# An antibody Fv at the active-site tryptophan of thioredoxin

A tryptophan just ahead of the two active-site cysteines was the landmark of this site on thioredoxin from Clostridiaceae. Its broad ring lay among hydrophobic side chains, loop backbone and an aspartate, and an antibody Fv was modelled across this mixed surface.

Target sequence: MIPNIYDTDFMKEVLNEEKLVLVDFSAIWCGPCKMVAPILEEIAYENDNVKIVKMDVDVSPFISRKYRINSIPNIKFFKNGRVVDEIIGFVPKRQIEEVINRNLEQYIDEEF

Starting Fv: VH: EVTLKESGPALVKPTQTLTLTCTFSGFSLSNPSLGFGWIRQPPGKALEWLANIRLIGFKNYNPSLKNRLTISKDTSKNQVVLTMTNMDPVDTATYYCARVPEGYFDVWGQGTMVTVSS VL: DIQMTQSPSSLSASVGDRVTITCLASEDIYNYLAWYQQKPGKAPKLLIYANDKLESGVPSRFSGSGSGTDYTLTISSLQPEDFATYYCQQGFNLVSTFGGGTKVEIK

Computed backbone of the complex, before any changes:
């Protein structure tokens, strides 16, 4: 199950994480966000190379404002404390996996 | 007792900008997911949604009208404001504000009639 | 942009009749559908949200059903105070869309 994190957790759970981190920005009033959630649960179960966390924009407004989240669902991809990619809106699982894979390949290349 | 009340001009000339204010009371603002919306109804016609704003500041607009609409809030005054530019006689309608807990409108104001004519 | 087609545009029925009103969405709205009642000169009143959830204070003769693109409001035993216009509304894609309305007249 993908954990919900808050403004106070962001440094520890996202910025200091060594894995590629997907942050799913959502809200309870967002219909499409509820369709993305089960897709991300599947990916988290299947892929040990990524970390996935969820943030509610109404409960954690500081991080949402800092990263200029103006539309949801929004998935921000973090590597080495920086945003490396994003997906805005509902997309099928394959598209999310493609973005994951290109940022895992990039991460591997940088290590060498 | 939850109340919403629309205020603004009853008559606007074509090309002018309409500004409507919704004043609300009687419920807690501690729920950041809560929102407010504007809906209009031309005489004898169907309801048409215009815009929503959430307490955190997220905004959504009717795509057919988005270039003419601006929604804003001032929670210190318990107000939501709608601005609509370049008014035309076809924009003559009753304008409602409403509370939006999710994607539906649970409490409505009484509405204010706006007539656009020379 | 999700279109909502509501039918019929009007109907007449007797007190005690079962009345159904339908709303068709142009794409799946995942039960993000609400129904409103509006009497002449009054603001709309929420009856049903999330397809089948009855708003507090609304009589149990009102019910919502459906899924996907097809949704129905049912009044199981029409009462004189149910004379009104009814609207459906989708709220799924963060852009609300209302149906064209159904005027219910009591014979």
């Amino acid at each position: 199950m993908i954990p919900n994190i808050y403004d106070t957790d962001f440094m520890k759970e996202v910025l200091n994480e060594e894995k590629l981190v997907l942050v799913d920005f959502s809200a309870i009033w967002c219909g499409p966000c509820k369709m993305v959630a089960p897709i991300l649960e599947e990916i988290a179960y299947e892929n040990d190379n990524v970390k996935i966390v969820k943030m509610d924009v109404d409960v954690s407004p500081f991080i949402s404002r800092k990263y200029r989240i103006n539309s949801i669902p929004n998935i921000k991809f973090f590597k080495n404390g920086r945003v490396v990619d994003e997906i805005i809106g509902f997309v099928p699982k394959r598209q999310i996996e493609e973005v994951i894979n290109r940022n895992l390949e990039q991460y591997i290349d940088e290590e060498f | 007792e939850v109340t919403l009340k629309e205020s603004g001009p009853a008559l606007v000339k074509p090309t002018q900008t309409l500004t409507l204010t919704c004043t609300f009371s009687g419920f807690s603002l501690s729920n950041p997911s809560l929102g407010f919306g504007w809906i209009r109804q031309p005489p004898g016609k169907a309801l048409e949604w215009l815009a929503n704003i959430r307490l955190i500041g997220f905004k959504n607009y009717n795509p057919s009208l988005k270039n003419r609409l601006t929604i804003s809030k001032d929670t210190s005054k318990n107000q939501v404001v709608l601005t609509m530019t370049n008014m035309d006689p076809v924009d003559t309608a009753t304008y409602y504000c409403a509370r939006v807990p999710e994607g539906y409108f649970d409490v409505w104001g009484q509405g204010t009639m706006v007539t656009v004519s020379s | 942009d999700i279109q909502m087609t509501q039918s019929p545009s009007s109907l007449s029925a007797s007190v005690g009749d079962r009345v159904t009103i339908t709303c068709l969405a142009s794409e799946d709205i995942y039960n993000y559908l609400a129904w409103y009642q509006q009497k002449p000169g009054k603001a709309p009143k929420l009856l049903i949200y999330a397809n089948d959830k009855l708003e507090s204070g609304v009589p149990s003769r009102f019910s919502g059903s459906g899924s996907g693109t097809d949704y129905t409001l049912t009044i199981s035993s029409l009462q004189p105070e149910d004379f009104a216009t009814y609207y459906c509304q989708q709220g799924f894609n963060l852009v609300s869309t209302f149906g064209g309305g159904t005027k219910v007249e009591i014979k």

All structures and binding effects came from a model that predicts complexes and rates their interfaces; none was measured. HC and LC mark the antibody's heavy and light chains, and numbering runs sequentially along each chain, without an antibody numbering scheme.

In the starting model, HC R54, HC F58 and LC L94 gathered around target W29. HC P32 and HC S33 met target D58, while LC Y30, LC Y32 and LC F92 covered the helical stretch from target G31 to M35. Each mutant was made from the current lead and compared with it, beginning with this Fv.

## CDR-H1 and CDR-L3 on either side of the tryptophan

HC S33G was predicted to bind more weakly than the starting Fv. This CDR-H1 serine had rested against target I28 and D58 and formed a hydrogen bond with the aspartate. The mutant could not be placed reliably, so its contacts were unknown. Glycine has no side chain and loosens the backbone, so it plausibly gave up both the polar bond and the close fit.

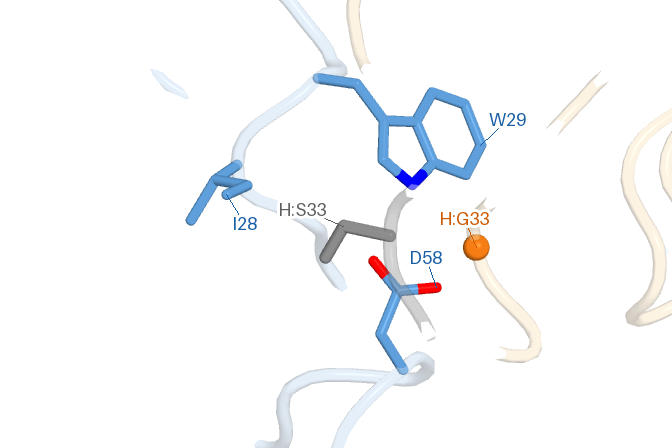
HC S33G is shown with the old side chain in gray, the new residue in orange and target I28, W29 and D58 in blue. In every panel, a dashed line is a polar contact in that particular model; some don't hold up in repeat predictions, and the text doesn't count them.

The change LC L94G was expected to reduce affinity. The CDR-L3 leucine had lain against target W29 and C30, and without it the model found no dependable arrangement of the complex. In the starting Fv, that hydrophobic contact may have helped to seat the light chain.

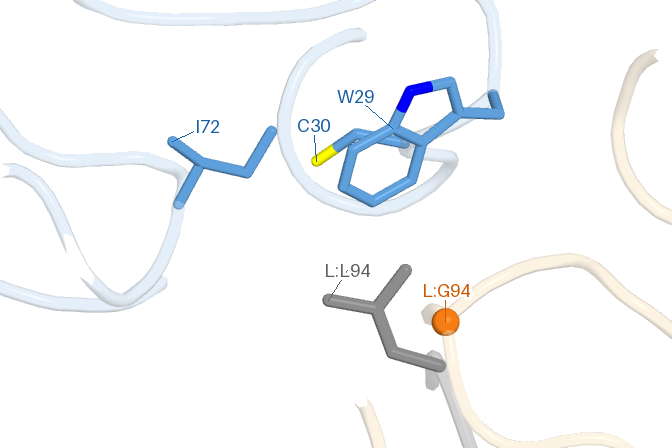
LC L94G is shown beside target W29, C30 and I72.

With HC S33F, the modelled interface deteriorated. Phenylalanine put a large nonpolar ring where serine had touched target I28 and hydrogen-bonded to target D58. The resulting binding mode was uncertain, but such a ring cannot replace a hydroxyl as partner to a carboxylate, and it may also have been too bulky.

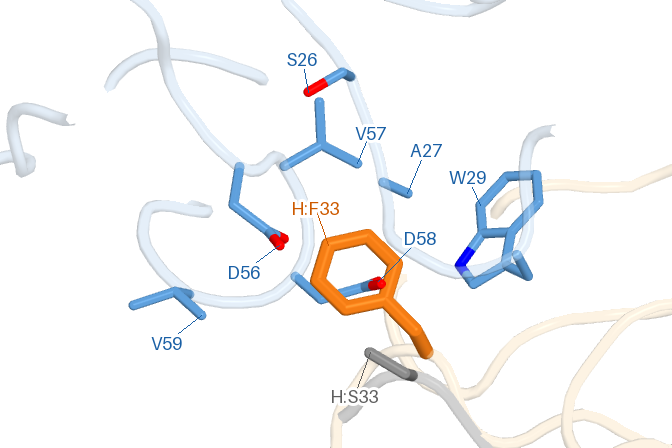
HC S33F is laid onto the earlier design's pose, near target W29, D56, D58 and V59.

LC F92L was predicted to diminish binding. The phenylalanine had covered target G31, P32 and M35 at the start of the helix, where glycine and proline offer a shallow surface well suited to a flat ring. Leucine kept the hydrophobic character but probably matched that shape less well, although the mutant gave no trustworthy structure to confirm this.

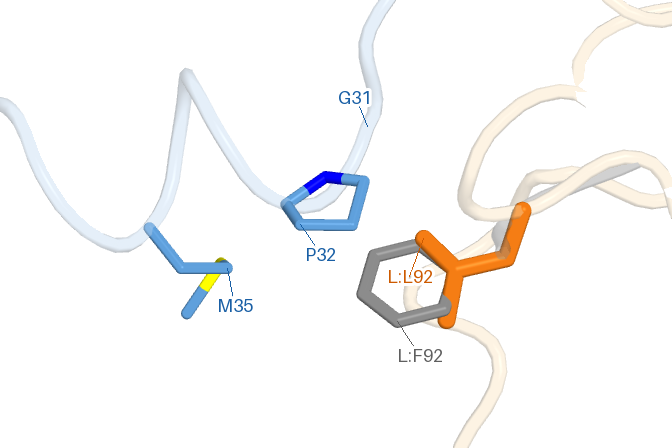
LC F92L is overlaid on the earlier design's pose with target G31, P32 and M35.

The HC S33R mutant was predicted to bind more weakly. Arginine might seem a natural partner for target D58, but the serine's contacts with that residue and target I28 gave way to a complex the model could not settle. A likely reading was that the side chain was too long for such close quarters, since opposite charges help only when the geometry lets them meet.

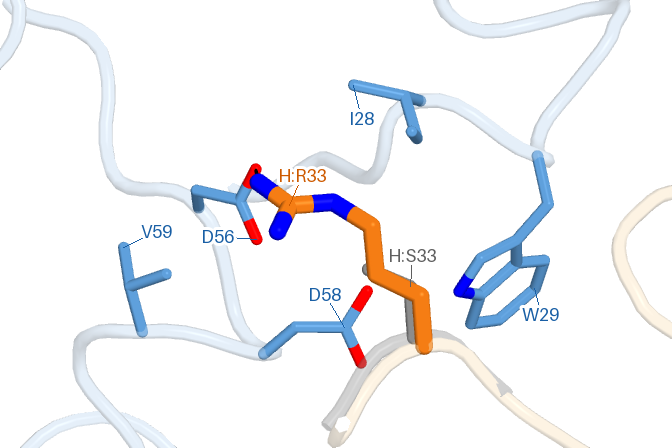
HC S33R appears among target I28, W29, D56, D58 and V59.

## CDR-H2 and the surface beside the tryptophan

HC F58V was expected to reduce affinity. The phenylalanine had reached between target W29, V57, I69, N70 and I72, touching several loops at once in a largely hydrophobic patch. No reliable placement emerged for the mutant. Valine is short and branches close to the backbone, so it presumably could not span the same space.

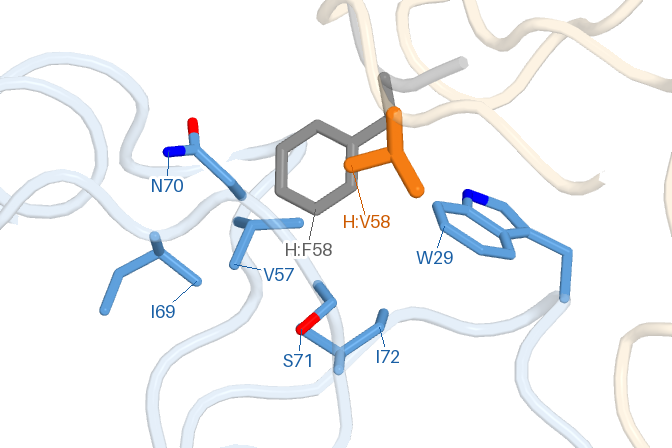
HC F58V is shown with target W29, V57, I69, N70, S71 and I72.

The modelled interface also deteriorated with HC F58Y. Tyrosine retained the ring that had met target W29, V57 and the loop from I69 to I72, adding only a hydroxyl. That group needs room and, if buried, a hydrogen-bond partner, and it may have found neither. Its contacts remained uncertain, but together with valine it suggested a requirement for both the size and the nonpolar tip of phenylalanine.

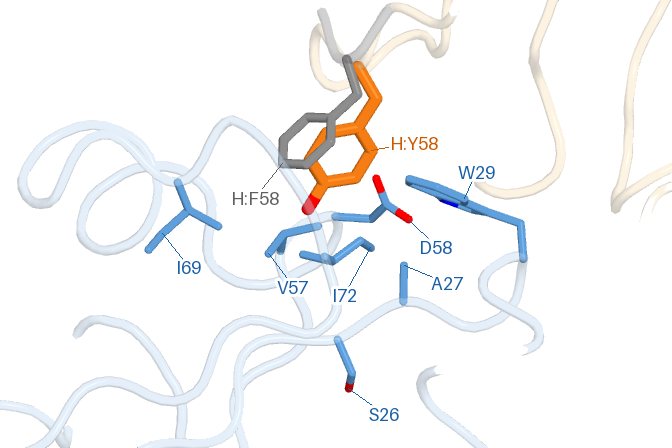
HC F58Y is laid onto the earlier design's pose, near target W29, V57, I69 and I72.

HC I56S was predicted to bind far more tightly, and it became the current lead. Isoleucine had leaned on target P61. Serine instead lay against target D58 and hydrogen-bonded to it, with a further hydrogen bond, involving backbone, to target R65. Across the interface, LC L94 left target C30 and picked up target S71 and I72.

A small hydroxyl-bearing residue probably suited the surroundings of the aspartate better than a branched hydrocarbon did. The altered light-chain contacts also suggested that the Fv had settled a little differently, so the benefit need not have been wholly local.

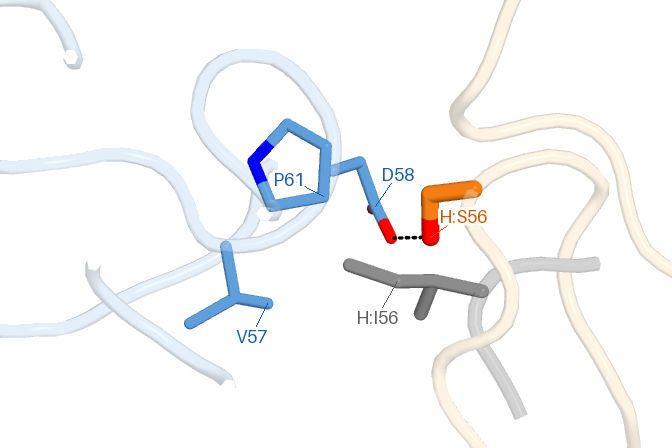
HC I56S is shown beside target V57, D58 and P61.

## The light-chain loops and the aspartate flank

LC L94G, now made in the lead carrying HC S56, was expected to enhance affinity and was carried forward. Leucine had contacted target W29, S71 and I72, whereas glycine only grazed W29. Its neighbour LC N93, however, came to rest on target P32, perhaps because glycine let the loop adjust.

The same change had been unfavorable in the starting Fv, where the leucine had a different set of partners. Its predicted effect therefore depended on a residue in the other antibody chain.

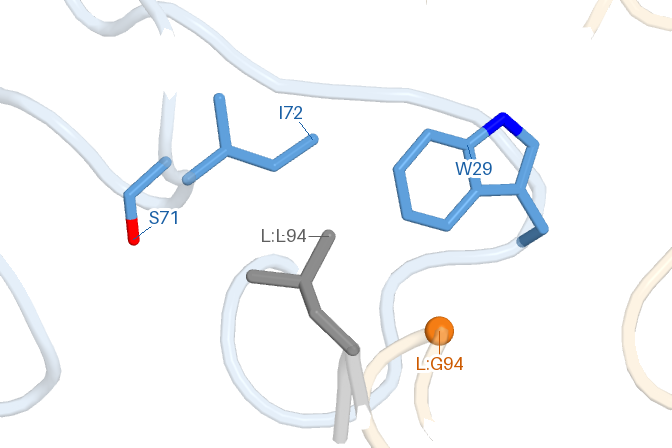
LC L94G is shown with target W29, S71 and I72.

HC S33P was predicted to diminish binding sharply. Proline still touched target D58 but lost the hydrogen bond and the contact with target I28, and the adjacent HC P32 came away from target D58 and V59. There were gains elsewhere: HC R54 formed a salt bridge with target D58, HC F58 reached target S71, and HC E102 met target I28. These evidently did not compensate. Consecutive prolines may have held CDR-H1 in a less suitable shape while depriving the aspartate of a donor.

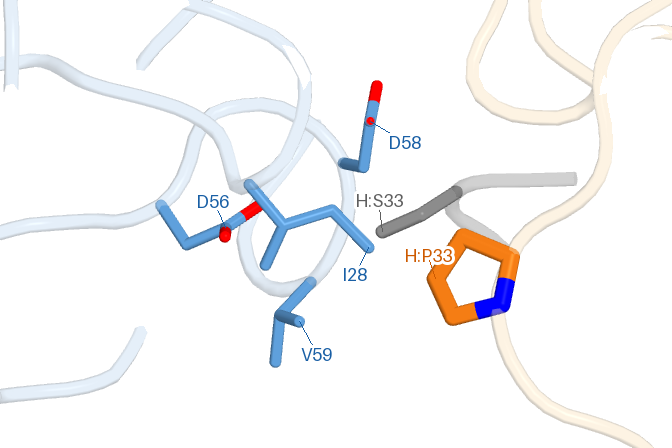
HC S33P appears with target I28, D56, D58 and V59.

For LC Y30L, the prediction was weaker binding. Both the old and new CDR-L1 side chains lay against target M35, so the contacts alone did not explain the difference. Aromatic rings often interact favorably with methionine sulfur, which could have given tyrosine the advantage.

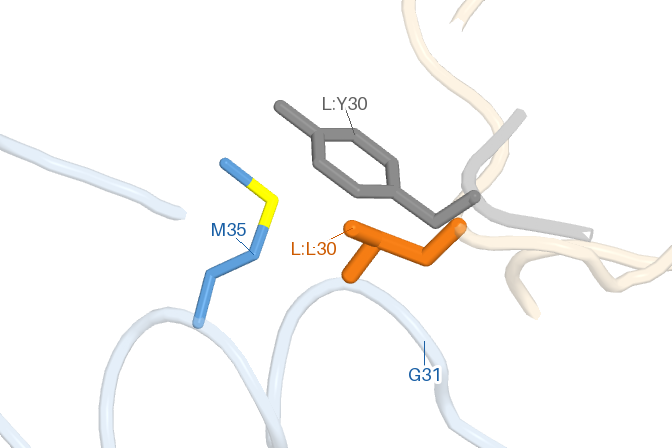
LC Y30L is shown next to target G31 and M35.

LC G94W made the modelled interface deteriorate greatly. Where glycine had skimmed target W29, the much larger tryptophan managed only glancing contact with target W29, S71 and I72, and LC N93 lost its hold on target P32. With HC S56 present, both leucine and tryptophan thus fared worse than glycine and both lacked that neighbouring contact. This suggested that bulk here interfered with the seating of the loop.

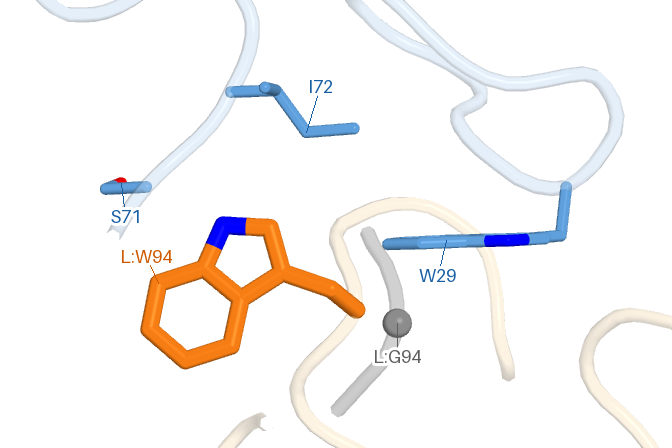
LC G94W is shown against target W29, S71 and I72.

LC N51A left predicted binding essentially unchanged, and the current lead was retained. Neither asparagine nor alanine at this CDR-L2 position made lasting contact with the target, consistent with a residue that lay in a CDR but outside the working interface.

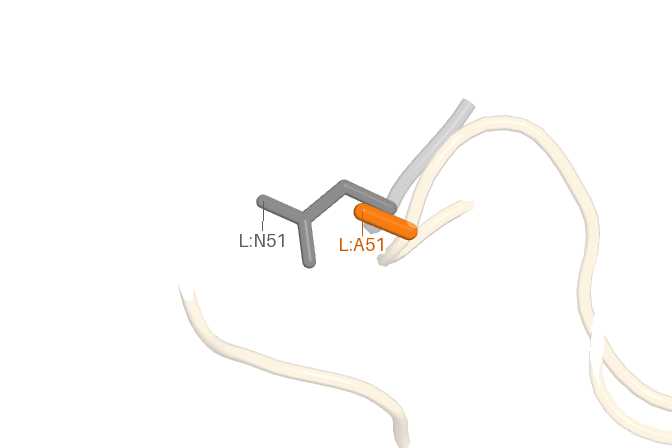
LC N51A is shown with no target residue near enough to be drawn.

The LC N93W mutant was expected to have greatly reduced affinity. Asparagine had touched target P32, and tryptophan kept that contact while extending to target P73, G89 and F90. The wider footprint did not account for the result. Accommodating the ring may have strained CDR-L3, but whatever the cause, touching more of the target was no guarantee of a better prediction.

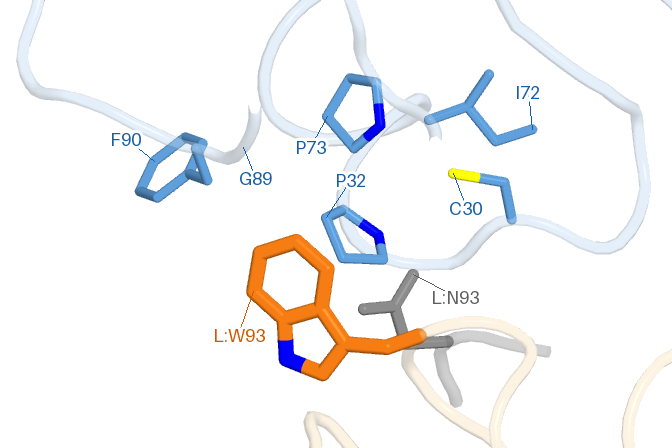
LC N93W appears among target C30, P32, I72, P73, G89 and F90.

## CDR-H3 and CDR-H1 along the tryptophan loop

HC G103W was predicted to boost binding, and this mutant became the current lead. The CDR-H3 glycine had made no consistent contact with the target, and the new tryptophan just brushed target W29. So light a touch did not readily explain the gain. The larger residue may have steadied the loop or filled space at the edge of the interface.

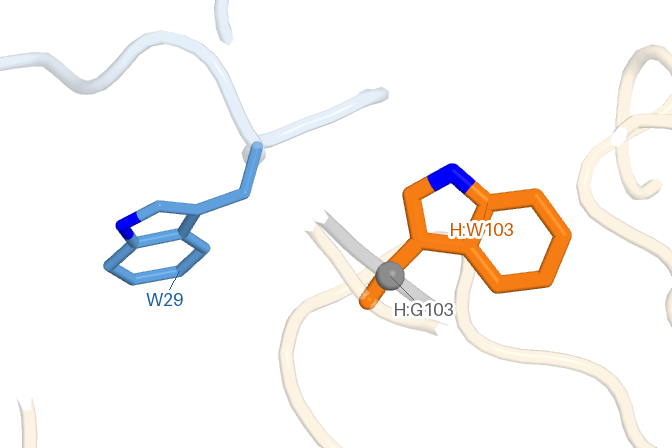
HC G103W is shown beside target W29.

With HC S33N, expected affinity stayed about the same, and the current lead kept its serine. Asparagine reproduced the contacts with target I28 and D58, including the hydrogen bond to the aspartate. Set beside glycine, phenylalanine, arginine and proline, it supported the inference that this position needed a compact polar side chain able to donate a hydrogen bond at short range.

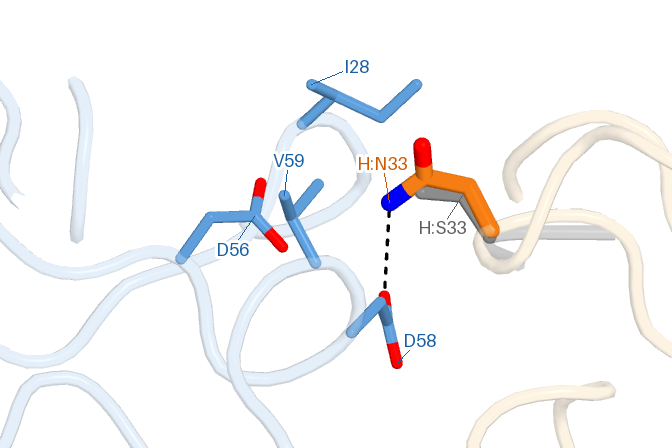
HC S33N is shown with target I28, D56, D58 and V59.

HC E102Q made no appreciable difference to the modelled interface and was not carried forward. Glutamate had made marginal contact with target W29, and glutamine lightly touched both target I28 and W29. Because the two side chains have nearly the same shape, the comparison suggested that the negative charge mattered little at this peripheral position.

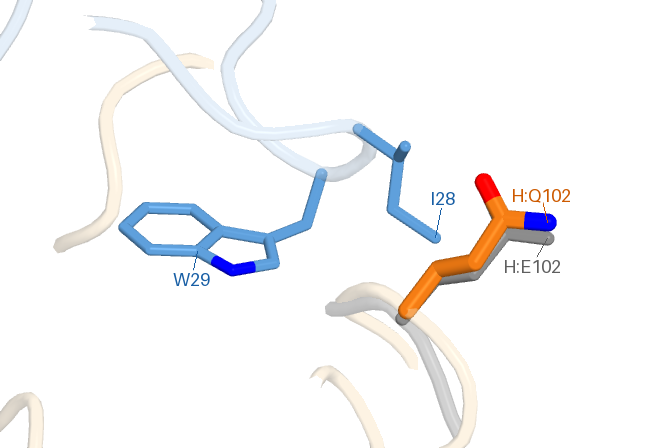
HC E102Q appears next to target I28 and W29.

## The whole interface

The best design overall was HC I56S + LC L94G + HC G103W. It was predicted to bind far more tightly than the starting Fv, and its interface was modelled with confidence.

Final Fv: VH: EVTLKESGPALVKPTQTLTLTCTFSGFSLSNPSLGFGWIRQPPGKALEWLANIRLSGFKNYNPSLKNRLTISKDTSKNQVVLTMTNMDPVDTATYYCARVPEWYFDVWGQGTMVTVSS VL: DIQMTQSPSSLSASVGDRVTITCLASEDIYNYLAWYQQKPGKAPKLLIYANDKLESGVPSRFSGSGSGTDYTLTISSLQPEDFATYYCQQGFNGVSTFGGGTKVEIK

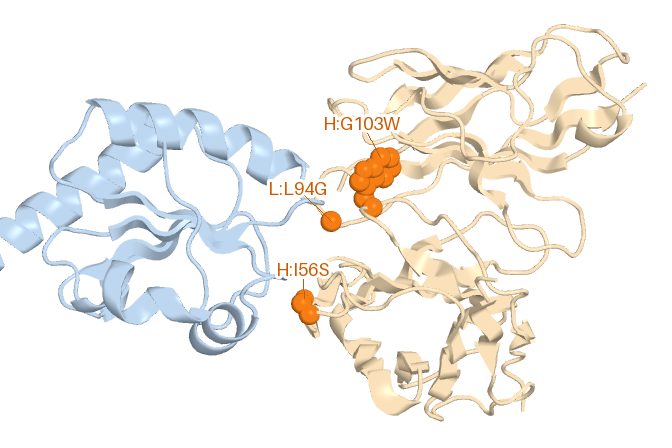
The whole final complex is shown with the target in pale blue, the Fv in pale orange and the side chains that differ from the start as orange spheres.

In this model, HC R54 and HC F58 lay against target W29, with the phenylalanine extending to target V57, I69, N70 and I72. HC S33 and HC S56 both hydrogen-bonded to target D58, flanked by HC P32 and HC R54, although the earlier bond to target R65 was no longer seen. LC F92 covered target G31, P32 and M35 and shared a main-chain hydrogen bond with G31. Around it, LC Y30 met target M35, LC N93 met target P32, and LC Y32 hydrogen-bonded to target K34.

For this target, the predictions favored aromatic rings on the hydrophobic patches and short hydrogen-bond donors around the aspartate. That meant phenylalanine at HC 58 and LC 92, tyrosine at LC 30, serine or asparagine at HC 33, and serine at HC 56. At the margins they favored tryptophan at HC 103 and, once HC S56 was present, glycine at LC 94. They argued against trading the contacting rings for aliphatic side chains, adding a hydroxyl at HC 58, putting glycine, proline or a large residue at HC 33, and placing tryptophan at LC 93 or LC 94.